# An antibody at the helical face of an IS4 family transposase

One aspartate stands out at this site: a negative charge on a helix, surrounded by hydrophobic neighbours. It belongs to an IS4 family transposase from Streptomycetaceae, possibly just one domain of the protein, and the binder is an antibody Fv. All structures and binding effects here are model predictions, not experimental findings.

Target sequence: MRPRTPYPSDLSDARWELIRPTLETWRRDRAGIRRPTHDLRVLMDAILYVDRTGIPWRYLPHDFPPWQSVYGYFAHWQTDGVLDRLTGLLGSREPSHGPSHSKR

Starting Fv: VH: EVQLVQSGAEVKKPGDSLKISCKGSGYSFADSRIGWVRQKPGKGLEWMGIIVADTSVARYSPSSLGQVSISVDKSISTAYLQWSSLKASDTAMYYCARAYRLGYFSPGGDVLDYWGQGTLVTVSS VL: QSVLTQPPSVSAAPGQKVTISCSGSNSNIGFFRVSWYQQLPETAPKLLIYENNKRPSGIPDRFSGSKSGTSATLGITGLQTGDEADYYCGTGDRSIEGGVFGTGTKVTVL

The two are predicted to dock like this:
């Protein structure tokens, strides 16, 4: 169990279970990288917090892992295409009509 | 239908203050972000900043930081761009746009999907 | 200076194809998804392409986008006089934690 109070941006257990295999596979496939010191779910919750709130990375609350670590994972996952795969697995978390500009 | 309607054109002198507005309708304004884009006469688009309507957290381009203020009033679905002291170099067309979130993992990568009609600001002595 | 470089202009006859390049760096195009905006004369910009290659509803499939490395490309096939406009690429930039636009390309139909 996580020790901190949940934020509205936190993953539900159901959404975590959808993405957990992808993240755990990514971690295994990165052989030679030292074992991460931070929970993958907590790292994702931190990224979602920044995404939802719009804060600069360095303003990440201190009940999350250090912002430099969170940013490092975000950058690696973005570069490796992991975040796109996760988005596909989760679908829209907030109501969004998507970009649509039908000409009338 | 999603619409962003901006306040009318302004003719000002250097040193004047100014606050222009951008009112959103047809969508959940409080769940959105609003970007501001400047276009100087005969020039291209320049990203100025973005604000998250729910949190009022604004971010600015390096050239806009300390030069303008971006704010929102959620109760009337309106974003603002404000100068305390205009300069002649502030003469430009100013657009607001709704920033579309591309899913859960897009910090810094917003797409501007609906645009206001623009507010022309002319600053001359 | 976070700027995405585009050719100032491209032109072709009606029915032909044009491509518009957008050149950036690892801090922008190499990291974030690319969008394209069309600005018809005396009008506000309009979203044309998002997520590198996706079209919003109402944008015809003769408009296409792609991204490779630190560069992006907009393609327009079946060029029409109504396509005469300025075109801008846009994306995020992690060095400034904000957005950037390209320098813009004027498309002329001959």
């Amino acid at each position: 169990m996580r020790p901190r109070t949940p934020y509205p941006s936190d993953l539900s257990d159901a959404r975590w279970e959808l993405i957990r295999p992808t993240l755990e596979t990514w971690r295994r496939d990165r052989a030679g990288i030292r074992r991460p010191t931070h929970d993958l779910r907590v790292l994702m919750d931190a990224i979602l917090y920044v995404d939802r709130t719009g804060i600069p990375w360095r303003y990440l609350p201190h009940d999350f892992p250090p912002w430099q670590s969170v940013y490092g994972y975000f950058a690696h996952w973005q570069t490796d295409g992991v975040l796109d795969r996760l988005t596909g697995l989760l679908g829209s978390r907030e109501p969004s009509h998507g970009p649509s500009h039908s000409k009338r | 239908e999603v619409q962003l309607v901006q306040s009318g054109a302004e003719v000002k002198k250097p040193g004047d203050s100014l606050k222009i507005s951008c009112k959103g309708s047809g969508y959940s304004f409080a769940d959105s972000r609003i970007g501001w884009v400047r276009q100087k006469p005969g020039k291209g688009l320049e990203w100025m900043g973005i604000i998250v309507a729910d949190t009022s957290v604004a971010r600015y381009s390096p050239s806009s930081l300390g030069q303008v203020s971006i704010s929102v009033d959620k109760s009337i679905s309106t974003a603002y761009l404000q100068w305390s002291s205009l300069k002649a170099s502030d003469t430009a067309m100013y657009y607001c746009a709704r920033a579309y979130r591309l899913g859960y993992f897009s910090p810094g990568g917003d797409v501007l999907d609906y645009w206001g009609q623009g507010t022309l600001v002319t600053v001359s002595s | 200076q976070s700027v995405l470089t585009q050719p100032p202009s491209v032109s072709a006859a009606p029915g032909q194809k044009v491509t518009i390049s957008c050149s950036g760096s690892n801090s922008n195009i190499g990291f974030f998804r690319v969008s394209w905006y069309q600005q018809l004369p005396e009008t506000a910009p309009k979203l044309l392409i998002y997520e590198n290659n996706k079209r919003p509803s109402g944008i015809p499939d003769r408009f296409s986008g792609s991204k490779s490395g630190t560069s992006a490309t907009l393609g327009i096939t079946g060029l029409q006089t109504g396509d005469e406009a300025d075109y801008y690429c846009g994306t995020g930039d992690r060095s400034i934690e904000g957005g950037v636009f390209g320098t813009g390309t004027k498309v002329t139909v001959l």

That aspartate is Asp51. Antibody residues always carry a VH or VL label and are numbered sequentially along each chain; unlabelled residues belong to the target. Each variant is compared with its parent, the best design so far.

## The heavy-chain loops and CDR-L1

VH p.Ser106His has a neutral predicted effect on binding. In CDR-H3, the serine's backbone hydrogen-bonds to Asp51, whereas histidine only grazes Asp51, Gln78, Asp84 and Thr87. VH Pro107 picks up a contact with Val50, perhaps offsetting the lost bond. The parent stays.

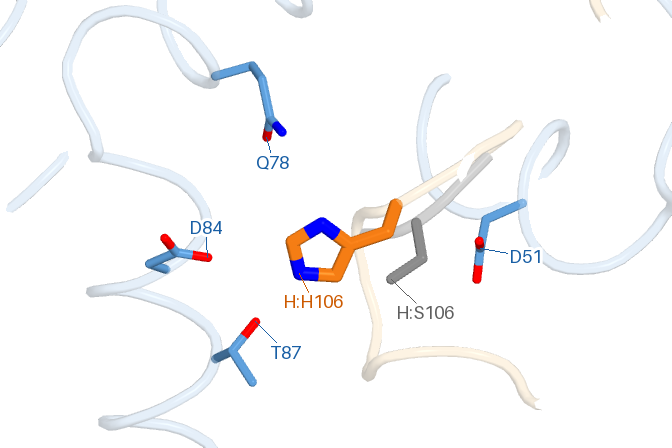
VH p.Ser106His near Asp51, Gln78, Asp84 and Thr87, with the old side chain gray, the new one orange and target residues blue. Only one of the repeated predictions is pictured each time, with dashes for its possible hydrogen bonds; the discussion ignores those that don't recur across predictions.

For VH p.Thr55His + VH p.Tyr114Arg, the modelled outcome is a loss. In the parent, VH Thr55 in CDR-H2 hydrogen-bonds to the backbone of Thr53, while VH Tyr114 in CDR-H3 bonds to the backbone of Ser100 and lies against Ser100 and His101. The variant cannot be placed reliably on the target, so its contacts offer no explanation.

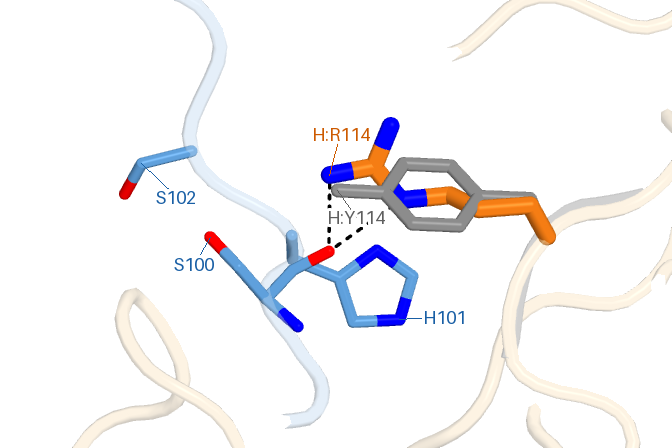
VH p.Tyr114Arg with Ser100, His101 and Ser102.

The VH p.Val57Ile + VL p.Phe31Gln variant is expected to bind less avidly than the parent. Isoleucine keeps valine's contact with Ile55 and adds Thr53. In CDR-L1, however, phenylalanine covers Phe74, Ala75 and Gln78 and makes a backbone hydrogen bond to Gln78, while glutamine merely brushes Tyr71 and Gln78. Losing that ring is the likelier cause, though the changes are not separated.

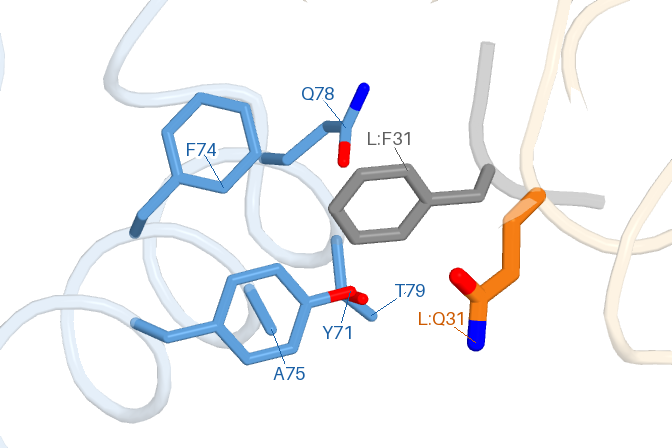
VL p.Phe31Gln with Tyr71, Phe74, Ala75, Gln78 and Thr79.

## Around Asp84

VL p.Arg33Lys comes out favorable for predicted binding. Both side chains form a salt bridge from CDR-L1 to Asp84, so the local contacts do not explain the gain. Lysine's smaller charged tip may let the light chain settle differently, as VL Arg94 now hydrogen-bonds to Tyr71. This variant becomes the parent.

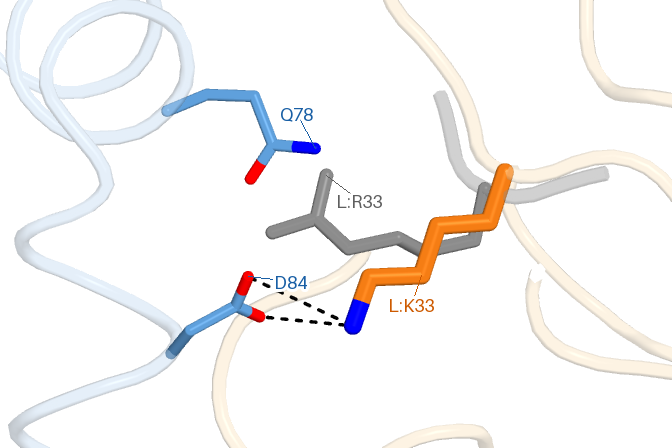
VL p.Arg33Lys beside Gln78 and Asp84.

With VH p.Ser106Arg + VH p.Gly109Asp, computed target engagement improves. VH Ser106 only skims Asp51 in this parent, but the long, positive arginine reaches Asp84 and forms a salt bridge. VH position 109 has no stable contact before or after.

Elsewhere, the VH Tyr104 backbone bonds to Thr87, VL Lys46 meets His101 and VL Pro56 meets Ser100, while VL Glu97 stops resting against Trp57. The new charge pair is a plausible contributor, but neither change is tested alone. Both carry forward.

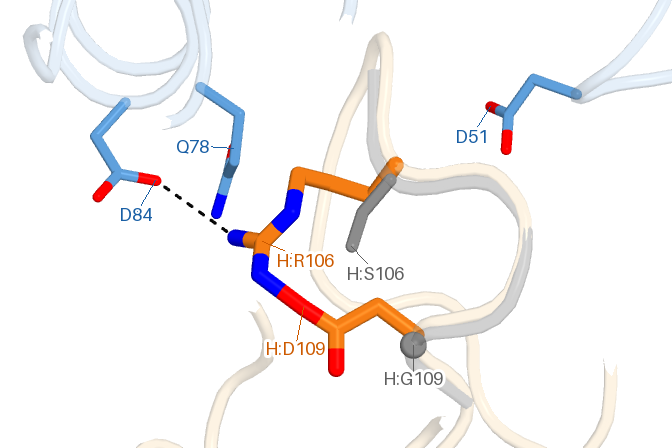
VH p.Ser106Arg + VH p.Gly109Asp with Asp51, Gln78 and Asp84.

## The aromatic contacts and their neighbours

The VH p.Leu102Glu + VH p.Tyr104Phe + VL p.Phe31Tyr variant is predicted to bind far less avidly than the parent. At the tip of CDR-H3, VH Tyr104 hydrogen-bonds to Arg15 and nestles among Arg15, Thr87, Leu90 and Arg93. Phenylalanine, lacking the hydroxyl, loses that bond and the packing against Thr87 and Arg93.

VL Tyr31 keeps Ala75 and the backbone bond to Gln78 but lets go of Phe74. VH Glu102 just grazes Thr87 and Ser92, where leucine had no stable partner. Either ring swap could contribute to the drop.

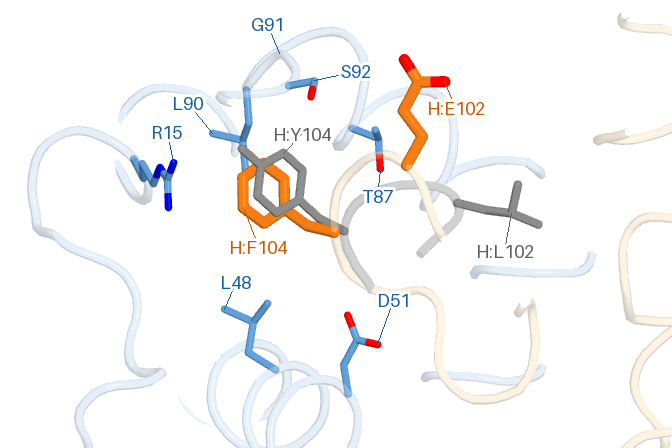
VH p.Tyr104Phe + VH p.Leu102Glu with Arg15, Leu48, Asp51, Thr87, Leu90, Gly91 and Ser92.

VL p.Phe31Leu + VL p.Lys33Ala + VL p.Ser57Tyr is strongly unfavorable in the model. Leucine no longer packs against Phe74 or Gln78. Alanine removes the salt bridge to Asp84, and VL Glu51 now sits near that like charge. In CDR-L2, tyrosine gives up serine's contact with Ser100 and its backbone bond to His101, only brushing Pro99 and His101. Each change costs an interaction, so the blame may be shared.

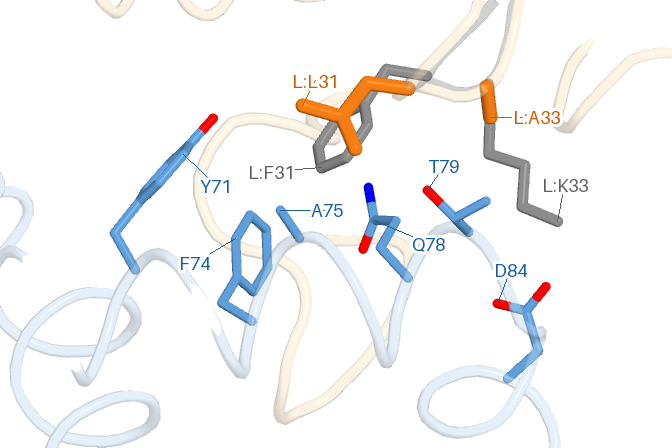
VL p.Phe31Leu + VL p.Lys33Ala with Tyr71, Phe74, Ala75, Gln78, Thr79 and Asp84.

The predicted outcome of VH p.Tyr100Phe + VL p.Glu97Leu is a loss. The CDR-H3 tyrosine lies along Pro95, Gly98 and Pro99; phenylalanine keeps Pro99 but trades the others for Arg93. In CDR-L3, glutamate hydrogen-bonds to the backbone of Trp57, which a leucine side chain cannot do. Either missing polar group might matter.

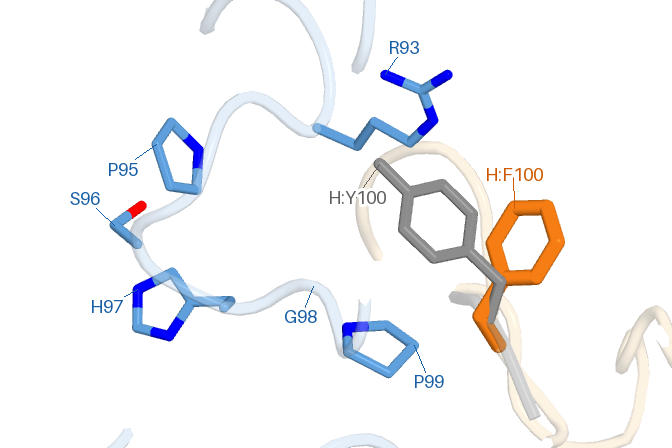
VH p.Tyr100Phe beside the target stretch of Arg93, Pro95, Ser96, His97, Gly98 and Pro99.

The VH p.Val52Ile + VH p.Tyr104Ile + VL p.Lys33Arg variant is expected to bind much less avidly than the parent. VH Ile52 in CDR-H2 settles against Thr53 and Gly54, which valine hardly reaches. VH Ile104, however, retains only Leu90 from the tyrosine's contacts, and VH Thr55 loses its bond to Thr53. VL Arg33 still pairs with Asp84 but undoes an earlier gain. Losing the tyrosine probably weighs heavily, although it is never replaced alone.

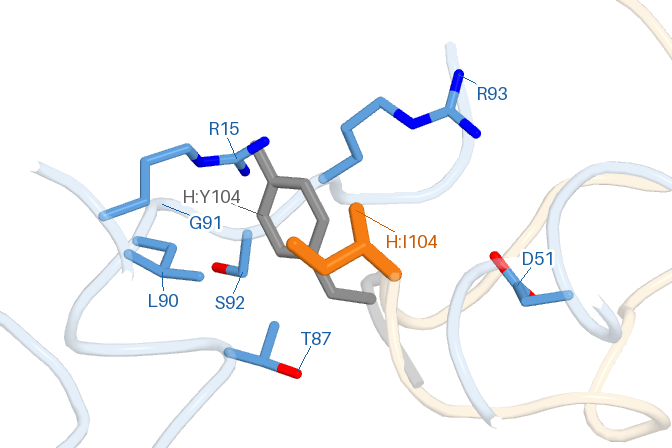
VH p.Tyr104Ile with Arg15, Asp51, Thr87, Leu90, Gly91, Ser92 and Arg93.

VH p.Leu102Gly is neutral for modelled binding. Leucine has no lasting target contact, and glycine only skirts Thr87, Ser92 and Arg93. VL Glu97 loses its bond to Trp57 at no evident cost. The leucine side chain appears dispensable, but the parent is kept.

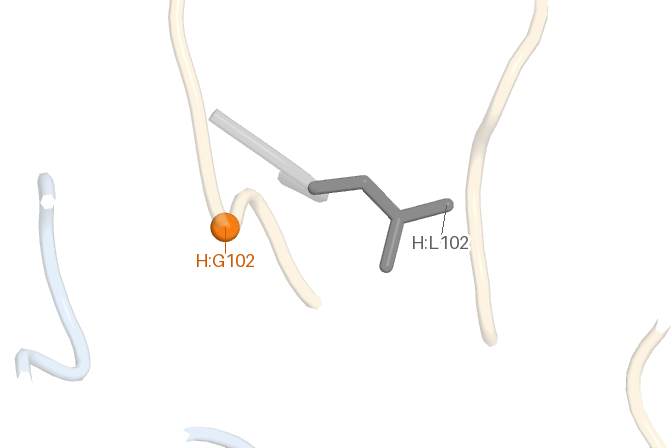
VH p.Leu102Gly, with no target residue close enough to draw.

For VL p.Phe31Leu alone, computed engagement falls. Leucine holds on to Ala75 and Gln78, backbone bond included, but misses Phe74. Elsewhere, VH Asp109 gains a bond to Gln78 and VL Ser57 loses its bond to His101. Glutamine, tyrosine and leucine all lose Phe74 from this position, which suggests that phenylalanine's fit against that ring matters.

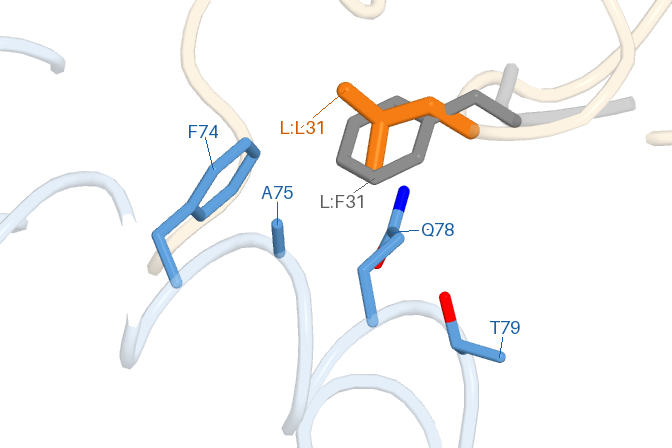
VL p.Phe31Leu with Phe74, Ala75, Gln78 and Thr79.

## Around Asp51 and Trp57

The VH p.Ser56Leu + VH p.Leu102Gly + VH p.Pro107Ile variant is predicted to bind more avidly than the parent. VH positions 56 and 102 have no stable contacts before or after. Isoleucine takes over proline's place against Val50, Asp51, Trp57 and Phe74, though it lets go of Ile47.

The backbones of VH Phe105 and VH Arg106 now hydrogen-bond to Asp51. In exchange, VH Arg106 loses its Asp84 salt bridge, VH Tyr104 its backbone bond to Thr87, and VH Phe105 its contact with Leu90. Removing proline's ring may free the loop to turn its amides toward the aspartate, but only the glycine change has been tried alone, with a neutral result. All three changes enter the parent.

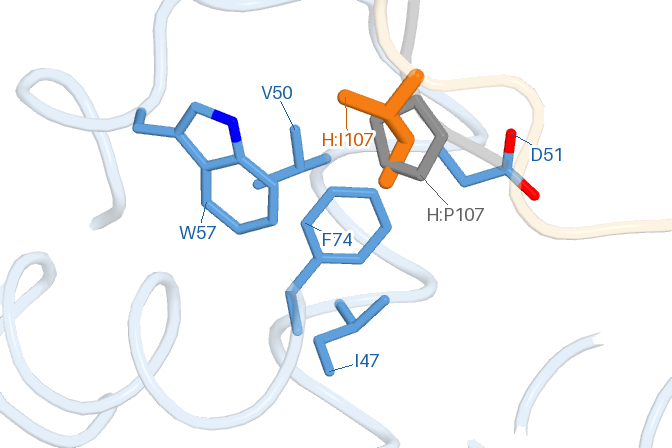
VH p.Pro107Ile with Ile47, Val50, Asp51, Trp57 and Phe74.

VH p.Gly108Phe has a neutral predicted effect. Where glycine has no stable contact, the new CDR-H3 ring leans on Trp57. VH Arg59 also bonds to the Gly54 backbone, and VL Glu97 meets Pro56. The contacts do not show why these additions bring no benefit, and the glycine stays.

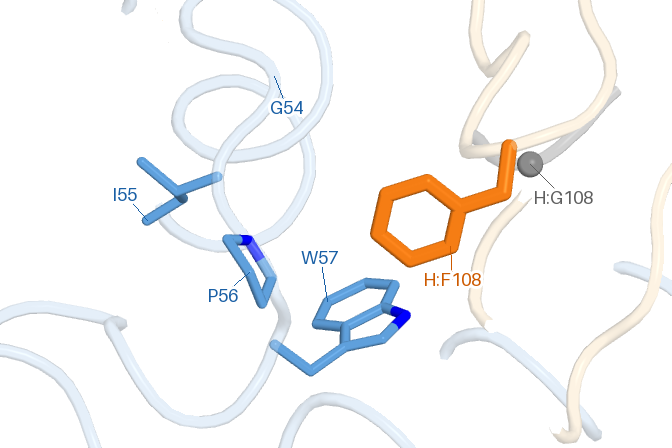
VH p.Gly108Phe with Gly54, Ile55, Pro56 and Trp57.

With VL p.Gly99Glu, modelled engagement is essentially unchanged. Neither residue makes a lasting contact from this CDR-L3 position, which may explain the tolerance. VL Glu97 gains a salt bridge to Arg58 and VH Phe105 regains Leu90, yet the variant does not displace the parent.

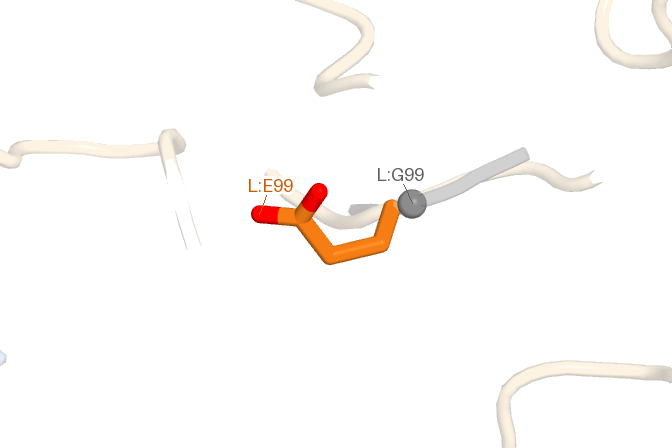
VL p.Gly99Glu, with no target residue near enough to show.

The VH p.Val52His + VH p.Arg101Asn + VH p.Gly102Lys variant is expected to bind less avidly than the parent. Histidine bonds to the backbone of Arg52 and rests on Thr53, more than valine manages, while lysine, like glycine, finds no stable partner. VH Arg101 has both a salt bridge and a hydrogen bond to Asp51, albeit close to the like charge of Arg93. Asparagine bonds to Arg93 instead and abandons Asp51, the likeliest source of the loss.

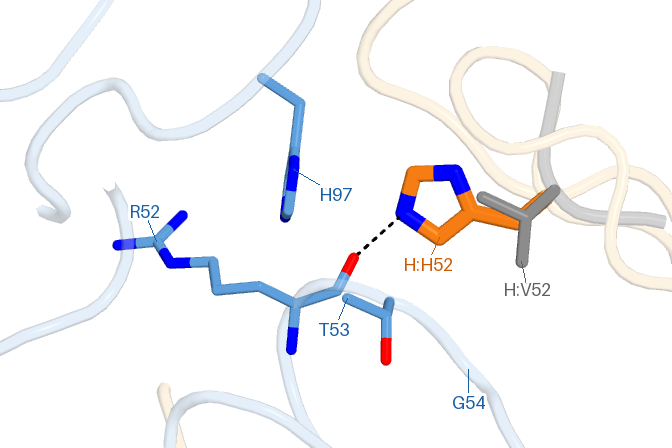
VH p.Val52His with Arg52, Thr53, Gly54 and His97.

## What the target wants

The best design combines VH p.Ser56Leu + VH p.Leu102Gly + VH p.Ser106Arg + VH p.Pro107Ile + VH p.Gly109Asp + VL p.Arg33Lys. It is predicted to bind far better than the starting Fv, with moderate confidence in the modelled interface.

Final Fv: VH: EVQLVQSGAEVKKPGDSLKISCKGSGYSFADSRIGWVRQKPGKGLEWMGIIVADTLVARYSPSSLGQVSISVDKSISTAYLQWSSLKASDTAMYYCARAYRGGYFRIGDDVLDYWGQGTLVTVSS VL: QSVLTQPPSVSAAPGQKVTISCSGSNSNIGFFKVSWYQQLPETAPKLLIYENNKRPSGIPDRFSGSKSGTSATLGITGLQTGDEADYYCGTGDRSIEGGVFGTGTKVTVL

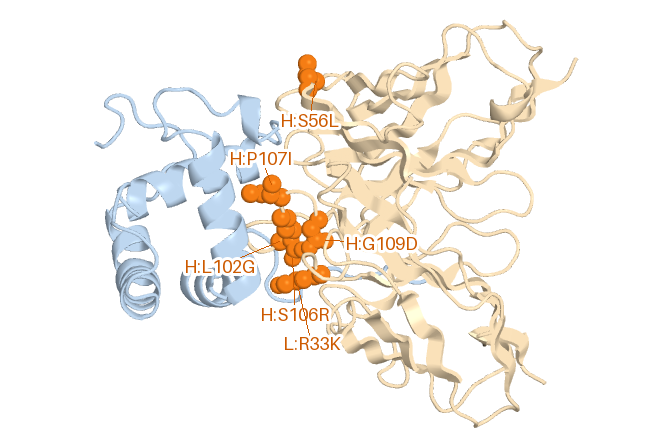
The final complex, with the target pale blue, the binder pale orange and side chains that differ from the start as orange spheres.

The predictions favor surrounding Asp51 with positive charge and hydrogen-bond donors: VH Arg101, VH Arg33 and the backbone at VH positions 105 and 106. Hydrophobic side chains cover the surface beside it. VH Phe105, never varied, sits among Met44, Ile47, Leu48, Leu83 and Leu86, and VH Ile107 lies against Val50, Trp57 and Phe74.

Further out, they favor tyrosine at VH 104 for Arg15, phenylalanine at VL 31 for Phe74, and lysine over arginine at VL 33 for Asp84. VH Tyr100, VH Tyr114 and VL Ser57 hold the loop around Pro99, and VH Thr55 bonds to Thr53, although the evidence for these comes only from combined changes.

The moves to avoid, on these predictions, are replacing the rings at VH 104 and VL 31, even with close relatives, and removing the positive charges at VH 101 and VL 33. VH positions 102 and 108 and VL position 99 tolerate the single changes tried, but extra contacts alone do not guarantee better predicted binding.